Engineer: The surface this binder covers belongs to a MarR family transcriptional regulator from Alphaproteobacteria. What is it like?

Analyst: It spans several helices and their connecting loops. An exposed patch of phenylalanines lies beside a glycine-rich turn, followed by aliphatic side chains bordered by histidine and lysine. All structures and binding effects here are computed, not measured.

Engineer: Here is the target: MSAISRHAAATSVPDDAGSDAGDDGRLSAIPQIALGPLATSLGFHLRLAQIRAFDAFFAAFAEEGLQPGGFSVLITIGENPGIRQGVLAAALMIKRSHMAKIVQGFGEAGLIERRVPPDDRRAVELTLTGDGHRLVEAKRAKFRQHEQASAACLTPDERQTLFALLRKLNGL

And the starting minibinder, 83 residues long: MLSFRERQMRRFKRELRRFLRRYLRRRRRNGPSNRLLYDFYRRVFRYLIDNIFSNDALQHFFSFMIFMSATTDEDDLLDFVDD

Predicted structure:
Amino acid sequence: MSAISRHAAATSVPDDAGSDAGDDGRLSAIPQIALGPLATSLGFHLRLAQIRAFDAFFAAFAEEGLQPGGFSVLITIGENPGIRQGVLAAALMIKRSHMAKIVQGFGEAGLIERRVPPDDRRAVELTLTGDGHRLVEAKRAKFRQHEQASAACLTPDERQTLFALLRKLNGL
Amino acid sequence: MLSFRERQMRRFKRELRRFLRRYLRRRRRNGPSNRLLYDFYRRVFRYLIDNIFSNDALQHFFSFMIFMSATTDEDDLLDFVDD
Repeated sequence: MSAISRHAAATSVPDDAGSDAGDDGRLSAIPQIALGPLATSLGFHLRLAQIRAFDAFFAAFAEEGLQPGGFSVLITIGENPGIRQGVLAAALMIKRSHMAKIVQGFGEAGLIERRVPPDDRRAVELTLTGDGHRLVEAKRAKFRQHEQASAACLTPDERQTLFALLRKLNGL
Repeated sequence: MLSFRERQMRRFKRELRRFLRRYLRRRRRNGPSNRLLYDFYRRVFRYLIDNIFSNDALQHFFSFMIFMSATTDEDDLLDFVDD
């Protein structure tokens, strides 16, 4: 759904009534335009890539109910059983007060358990419940499938290079 | 007197609340659906991209999406927006 398609003056598309009772209203391939100085603008390319990635994610997951924020919290707990709530908040860059509300919500939903260690009553340690594990595993395959399909115009080597460069650019 | 960052965050919270109230009305009328939820998220994200460059607003929205995945209670959601 690349929406470079233009209405009016630039396109007088021939009325293709010669094709049979096929799909009219389908978008055609969109021609490349000259970018001029934007061709080397990092901000321009990153903005376009972000919009395309976000639209692709929502198109792929609108019917599946994958919620990326909640998934990141649950997957991190699953990869780090017993993680301290404060450590989780720091790792995901979430304010401690917000994390406390999030953890309470997932606990009430039956997806995580909270444990206060006997030797440190101020700590809260987090693990997934059986339902939490089941949810993460059910969503993991779909997330991986989406990631493999995203940027399908790139070869696997090109994808790997892109991610390495993006990590370097972001100081990761 | 509010700083620029405080005014931007107050504006974002006001708009997030408006988007959320629209979503909640639709959810009450039509029942919950993933399409309705993702339309809401897409609208907020587009607003952020178009109107505000703010790490604080992005972090607040990210935290809200996580909270929303953990609860459906309307009063809790509206209260979270203002935190």

True or false: changing the binder with Y38K and F45I would cost it some binding.

Analyst: False; binding is predicted to hold. In the binder's second helix, Y38 lies against the target's F58, F61 and A62 and hydrogen-bonds to its L66 backbone, whereas lysine only grazes F58 and A62. I45 trades the target's Q50 for F58 and keeps F54. The binder shifts and makes contacts elsewhere, which may compensate. Neither change is kept.

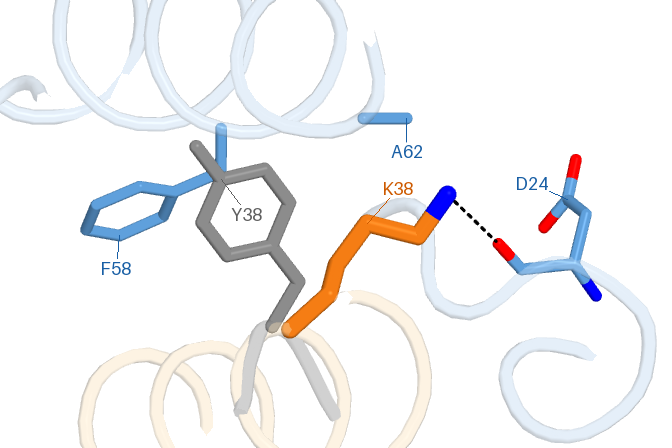
Y38K near target F58 and A62, with the old binder overlaid on the new pose, the old side chain gray, the new one orange and target residues blue. The close-ups each come from a single predicted structure, whose polar contacts are dashed; the text follows the consensus of the predictions, so the two can differ.

Engineer: Is predicted binding worse or better with L37S and Y38H?

Analyst: Worse, with no reliable placement on the target. Binder L37 only brushes the target's Q67, while Y38 covers part of the phenylalanine patch. Making both neighbours smaller and more polar may leave too little hydrophobic surface there. The starting design stays.

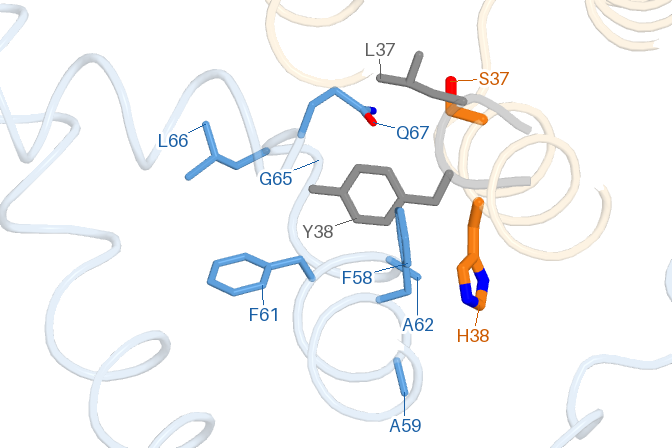
Y38H and L37S near target F58, F61, A62 and Q67.

Engineer: Do L37T and A70N favour binding or disfavour it?

Analyst: Neither, the predictions suggest, so they are not adopted. T37 reaches the target's F61. In the binder's third helix, A70 sits against the target's G105 and F106; asparagine keeps the F106 contact and hydrogen-bonds to the G105 backbone, for no net gain.

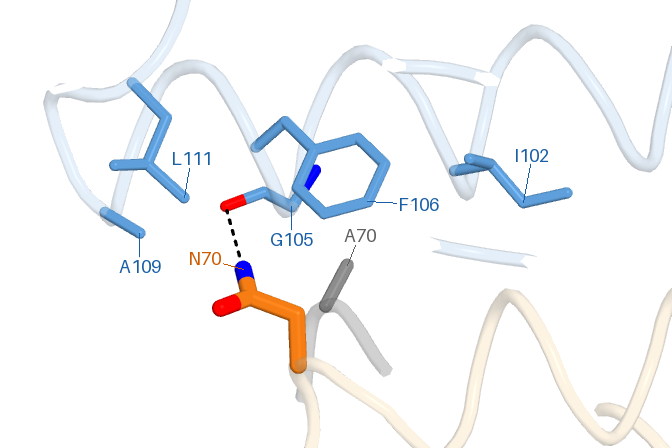
A70N beside target G105 and F106.

Engineer: Is the candidate with Y38R and A70R worth synthesizing for tighter binding?

Analyst: No, it is predicted to bind worse, and its position is uncertain. Long, charged arginines replace both a ring on the phenylalanine patch and a methyl group against the target's G105. Either could be responsible.

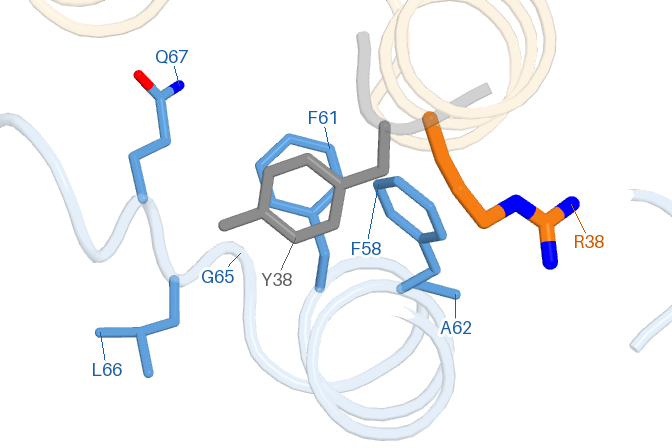
Y38R near target F58, F61 and A62.

Engineer: True or false: Y41L with S69D would cost some binding.

Analyst: False; it gains predicted binding and becomes the best design so far. L41, in the second helix, keeps tyrosine's contact with the target's F58 and adds P68. Binder S69 rests against the target's Q67, whereas D69 hydrogen-bonds to the backbone of its G69, G70 and F71. A carboxylate suits exposed backbone NH groups, though the leucine may share the credit. The gain comes despite losing the salt bridge from binder R42 to target D55.

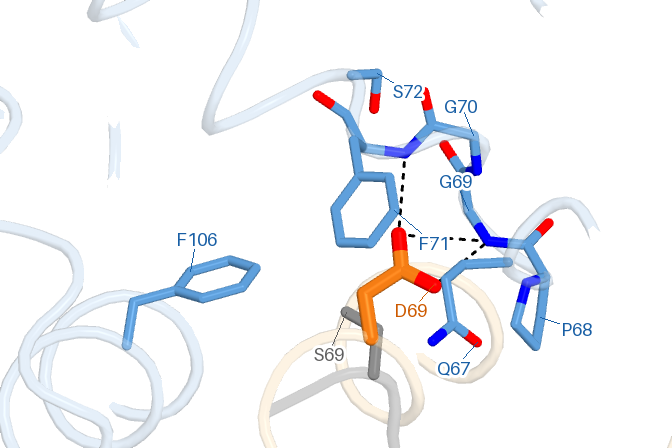
S69D at the target's G69, G70 and F71.

Engineer: On that design, is binding worse or better with S63D?

Analyst: Neither; it is predicted to be unchanged, so serine stays. In the third helix, S63 touches the target's H98. Aspartate adds contact with I94 and hydrogen bonds to H98 and the K95 backbone. However, binder D69 loses its bond to the target's F71, perhaps cancelling the benefit.

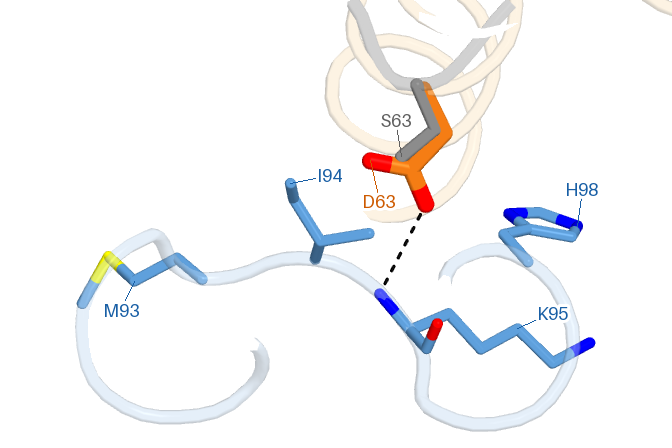
S63D among target I94, K95 and H98.

Engineer: Do L58F and D69N favour binding or disfavour it?

Analyst: They disfavour it in the prediction. Binder position 58, in the third helix, gains a contact with the target's Q50, but N69 makes none of aspartate's hydrogen bonds to the glycine-rich turn. That suggests the carboxylate matters, although this pair cannot isolate it.

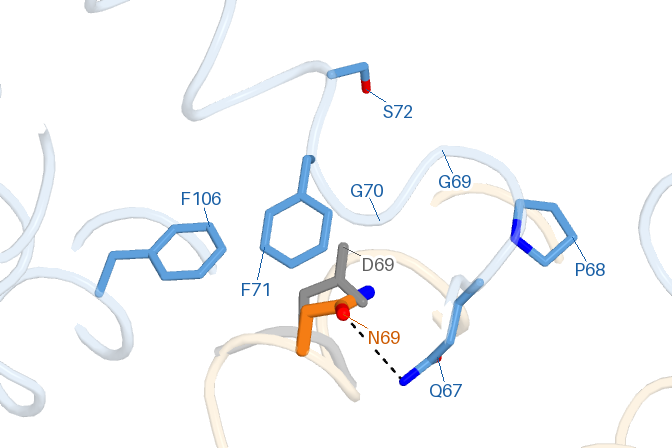
D69N beside target Q67, G69, G70 and F71.

Engineer: Is a candidate with R46H and F80H worth synthesizing?

Analyst: No, predicted binding is far worse, with no dependable arrangement of the complex. Binder R46 has no lasting target contact in the best design so far, while F80, in the fourth helix, lies against the target's H98 and K101. Losing that hydrophobic ring is the likelier cause.

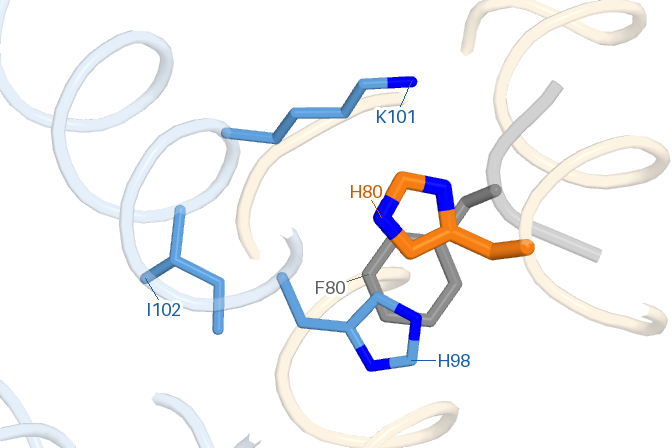
F80H near target H98, K101 and I102.

Engineer: True or false: R42E with F62W would cost some binding.

Analyst: False; predicted binding is retained, but the pair is not kept. Binder position 42 only skims the target's F58 with either charge. F62 grazes the target's F54, while the larger tryptophan reaches G69 and I94. Binder D69 meanwhile loses its bond to the target's F71, possibly offsetting this.

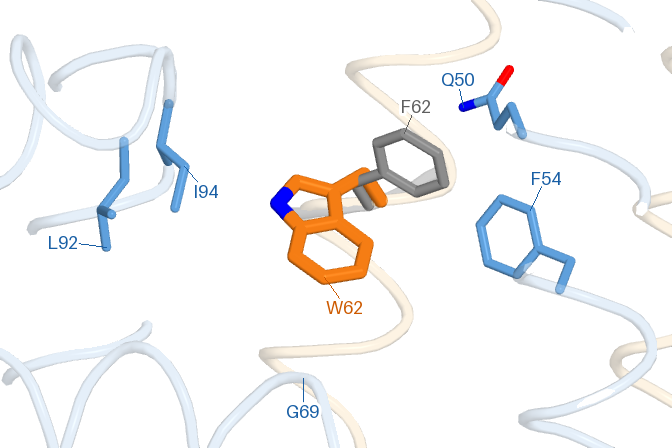
F62W among target F54, G69 and I94.

Engineer: Is binding worse or better with A70Q alone?

Analyst: Far worse in the prediction, which finds no convincing fit. Alanine sits against the target's G105 and F106, and glycine lets a partner helix approach closely. Glutamine probably needs too much room. The shorter asparagine was tolerated earlier, albeit in a different background.

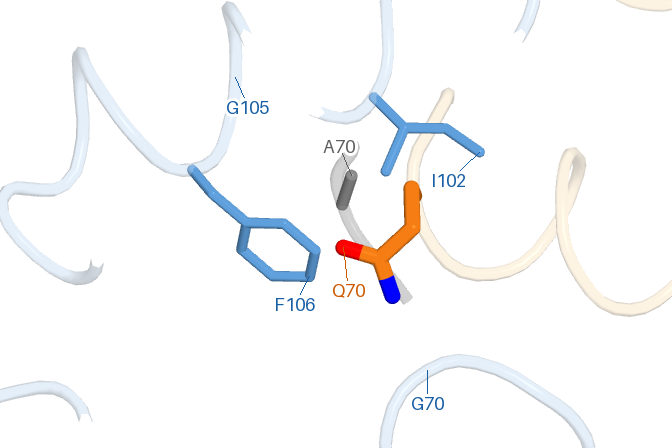
A70Q facing target G105 and F106.

Engineer: Do I66A and F80L favour binding or disfavour it?

Analyst: They strongly disfavour predicted binding, leaving the placement unresolved. Binder I66, in the third helix, nestles among the target's V73, I94 and I102, a hydrophobic cluster that alanine probably cannot fill. Leucine also removes the ring against the target's H98 and K101, so the blame cannot be divided.

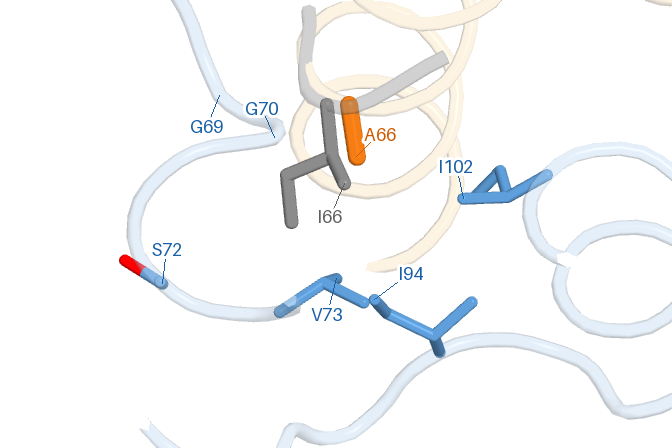
I66A facing target V73, I94 and I102.

Engineer: Is the candidate with Y38A and D83S worth synthesizing?

Analyst: Yes, likely worth it: predicted binding improves, and it becomes the best design so far. Y38 touches the target's F58 and F61, while alanine sits against F61 and A62, so a large ring appears unnecessary. At the binder's C-terminus, serine gives up aspartate's salt bridge to the target's K101, keeps the backbone bond to K95 and adds a hydrogen bond to H98. Either change could supply the gain.

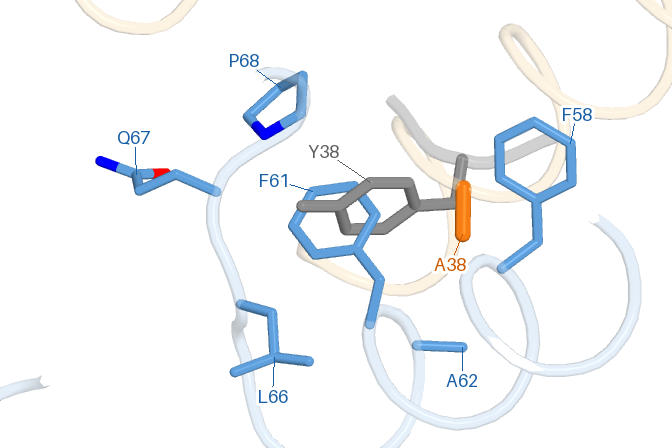
Y38A beside target F58, F61 and A62.

Engineer: True or false: A38K with F67W would cost some binding.

Analyst: True, much of the predicted binding is lost, and no trustworthy complex emerges. Binder F67, in the third helix, rests against the target's K101 and I102, where tryptophan may be too bulky. Lysine replaces the alanine against the target's F61 and A62, but it was tolerated in an earlier candidate, which casts more suspicion on tryptophan.

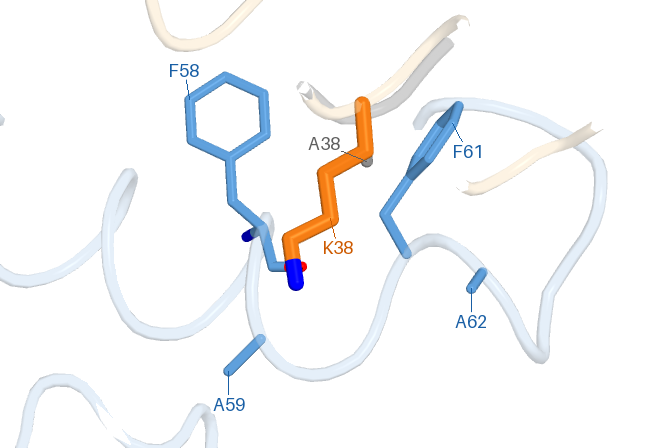
A38K near target F61 and A62.

Engineer: Is predicted binding worse or better with I66V and F80Y?

Analyst: Worse. Valine keeps the target's I94 and I102 but no longer reaches V73. Tyrosine preserves the ring's contacts with the target's H98 and K101 and adds a hydrogen bond to H98. The shorter side chain at 66 therefore looks the likelier cause.

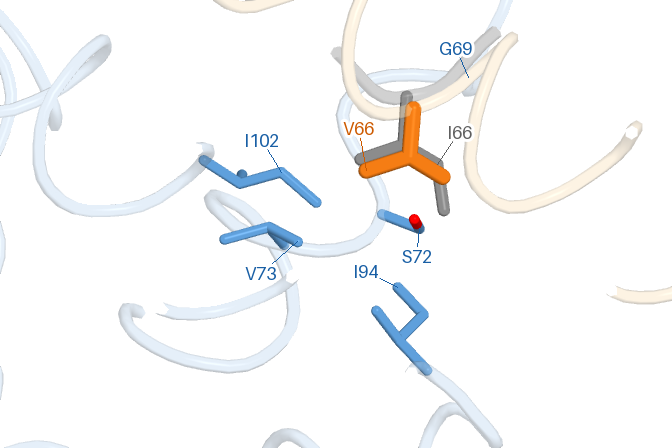
I66V among target V73, I94 and I102.

Engineer: Do L37Y and I66S favour binding or disfavour it?

Analyst: They are predicted to disfavour it. Y37 touches the target's F61 and P68 just as leucine does. S66 keeps only I102, losing V73 and I94, which again suggests that this hydrophobic cluster wants a larger, nonpolar partner.

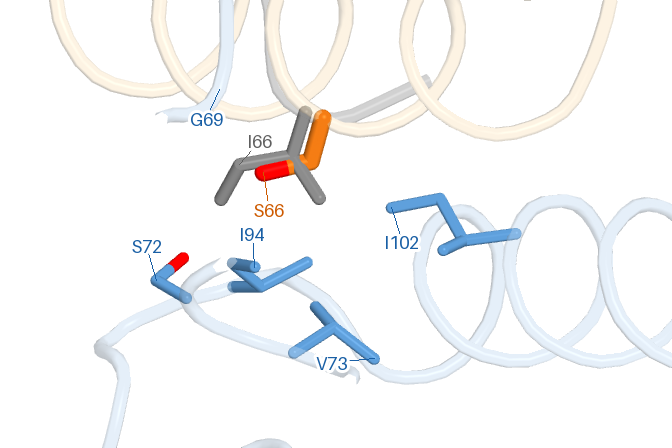
I66S facing target V73, I94 and I102.

Engineer: Is S63D worth synthesizing on the design that now carries A38 and S83?

Analyst: Yes, likely so; predicted binding improves, making this the best design so far. As before, aspartate adds contact with the target's I94 and hydrogen bonds to its H98 and K95 backbone. This time binder D69 keeps its bonds, although I66 loses touch with the target's V73. Removing the binder's D83 may also have eased competition between acids near H98. The same change can fare differently as its surroundings change.

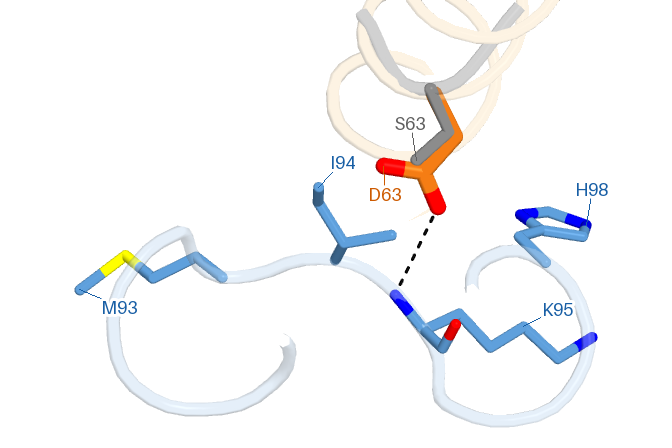
S63D beside target I94, K95 and H98.

Engineer: True or false: L41F with A70E would cost some binding.

Analyst: True, and the predicted loss is large. F41 keeps the target's F58 and F61 but loses P68. E70 leaves the target's G105 and F106 and merely brushes Q67, while binder D69 loses its bond to the target's G69. As with glutamine, a long side chain at 70 probably cannot fit, though F41 may contribute.

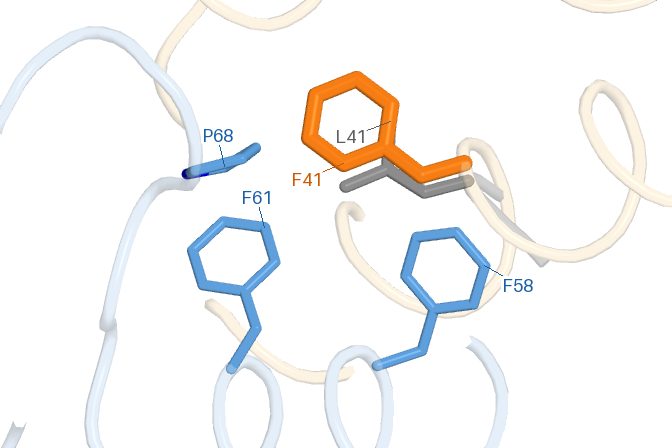
L41F near target F58, F61 and P68.

Engineer: Is binding worse or better with I52G and S54E?

Analyst: Better in the prediction, so both are kept. They lie in the loop between the binder's second and third helices, and neither position makes lasting target contact before or after. Nearby, binder I49 gains contact with the target's I51, and binder F53 with its R47 and Q50. The loop may settle differently, but the contacts do not directly explain the gain.

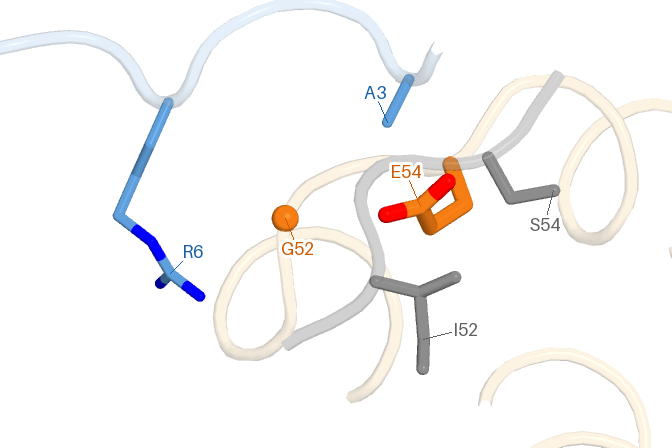
I52G and S54E, with target A3 and R6.

Engineer: Which design is best overall?

Analyst: That last candidate, predicted to bind far better than the start, with a confidently modelled interface. It carries Y38A, Y41L, I52G, S54E, S63D, S69D and D83S.

Its sequence is: MLSFRERQMRRFKRELRRFLRRYLRRRRRNGPSNRLLADFLRRVFRYLIDNGFENDALQHFFDFMIFMDATTDEDDLLDFVDS

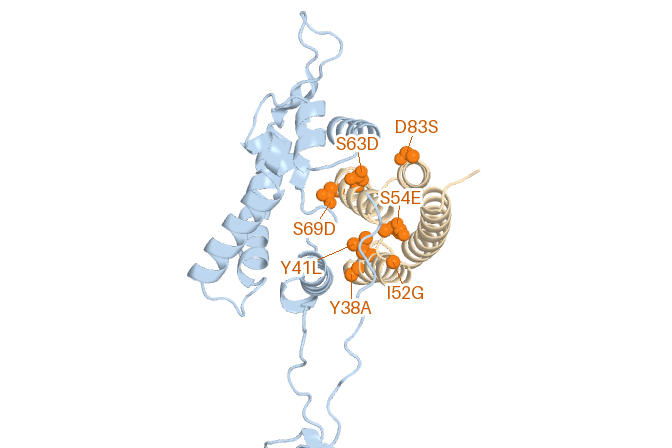
The final complex, with the target pale blue, the binder pale orange and side chains that differ from the start as orange spheres.

Engineer: So what does this target want from a binder?

Analyst: The predictions favour hydrophobic coverage of the target's F54, F58, F61 and P68 by binder L37, L41 and F45, with alanine sufficient at 38. They favour isoleucine at 66 for the target's I94, I102 and V73 cluster, and phenylalanines at 67 and 80 around its K101. Polar anchors complete the interface: binder D69 for the backbone of the glycine-rich turn, and D63, alongside S83, for the target's H98 and K95 region.

They favour keeping binder position 70 small and avoiding glutamine there, and probably glutamate and arginine too. Shrinking 66, enlarging 67, replacing F80 or removing the charge at 69 also looks risky, though those warnings rest on paired changes. An added hydrogen bond is not enough by itself; it seems most useful when the existing anchors stay in place.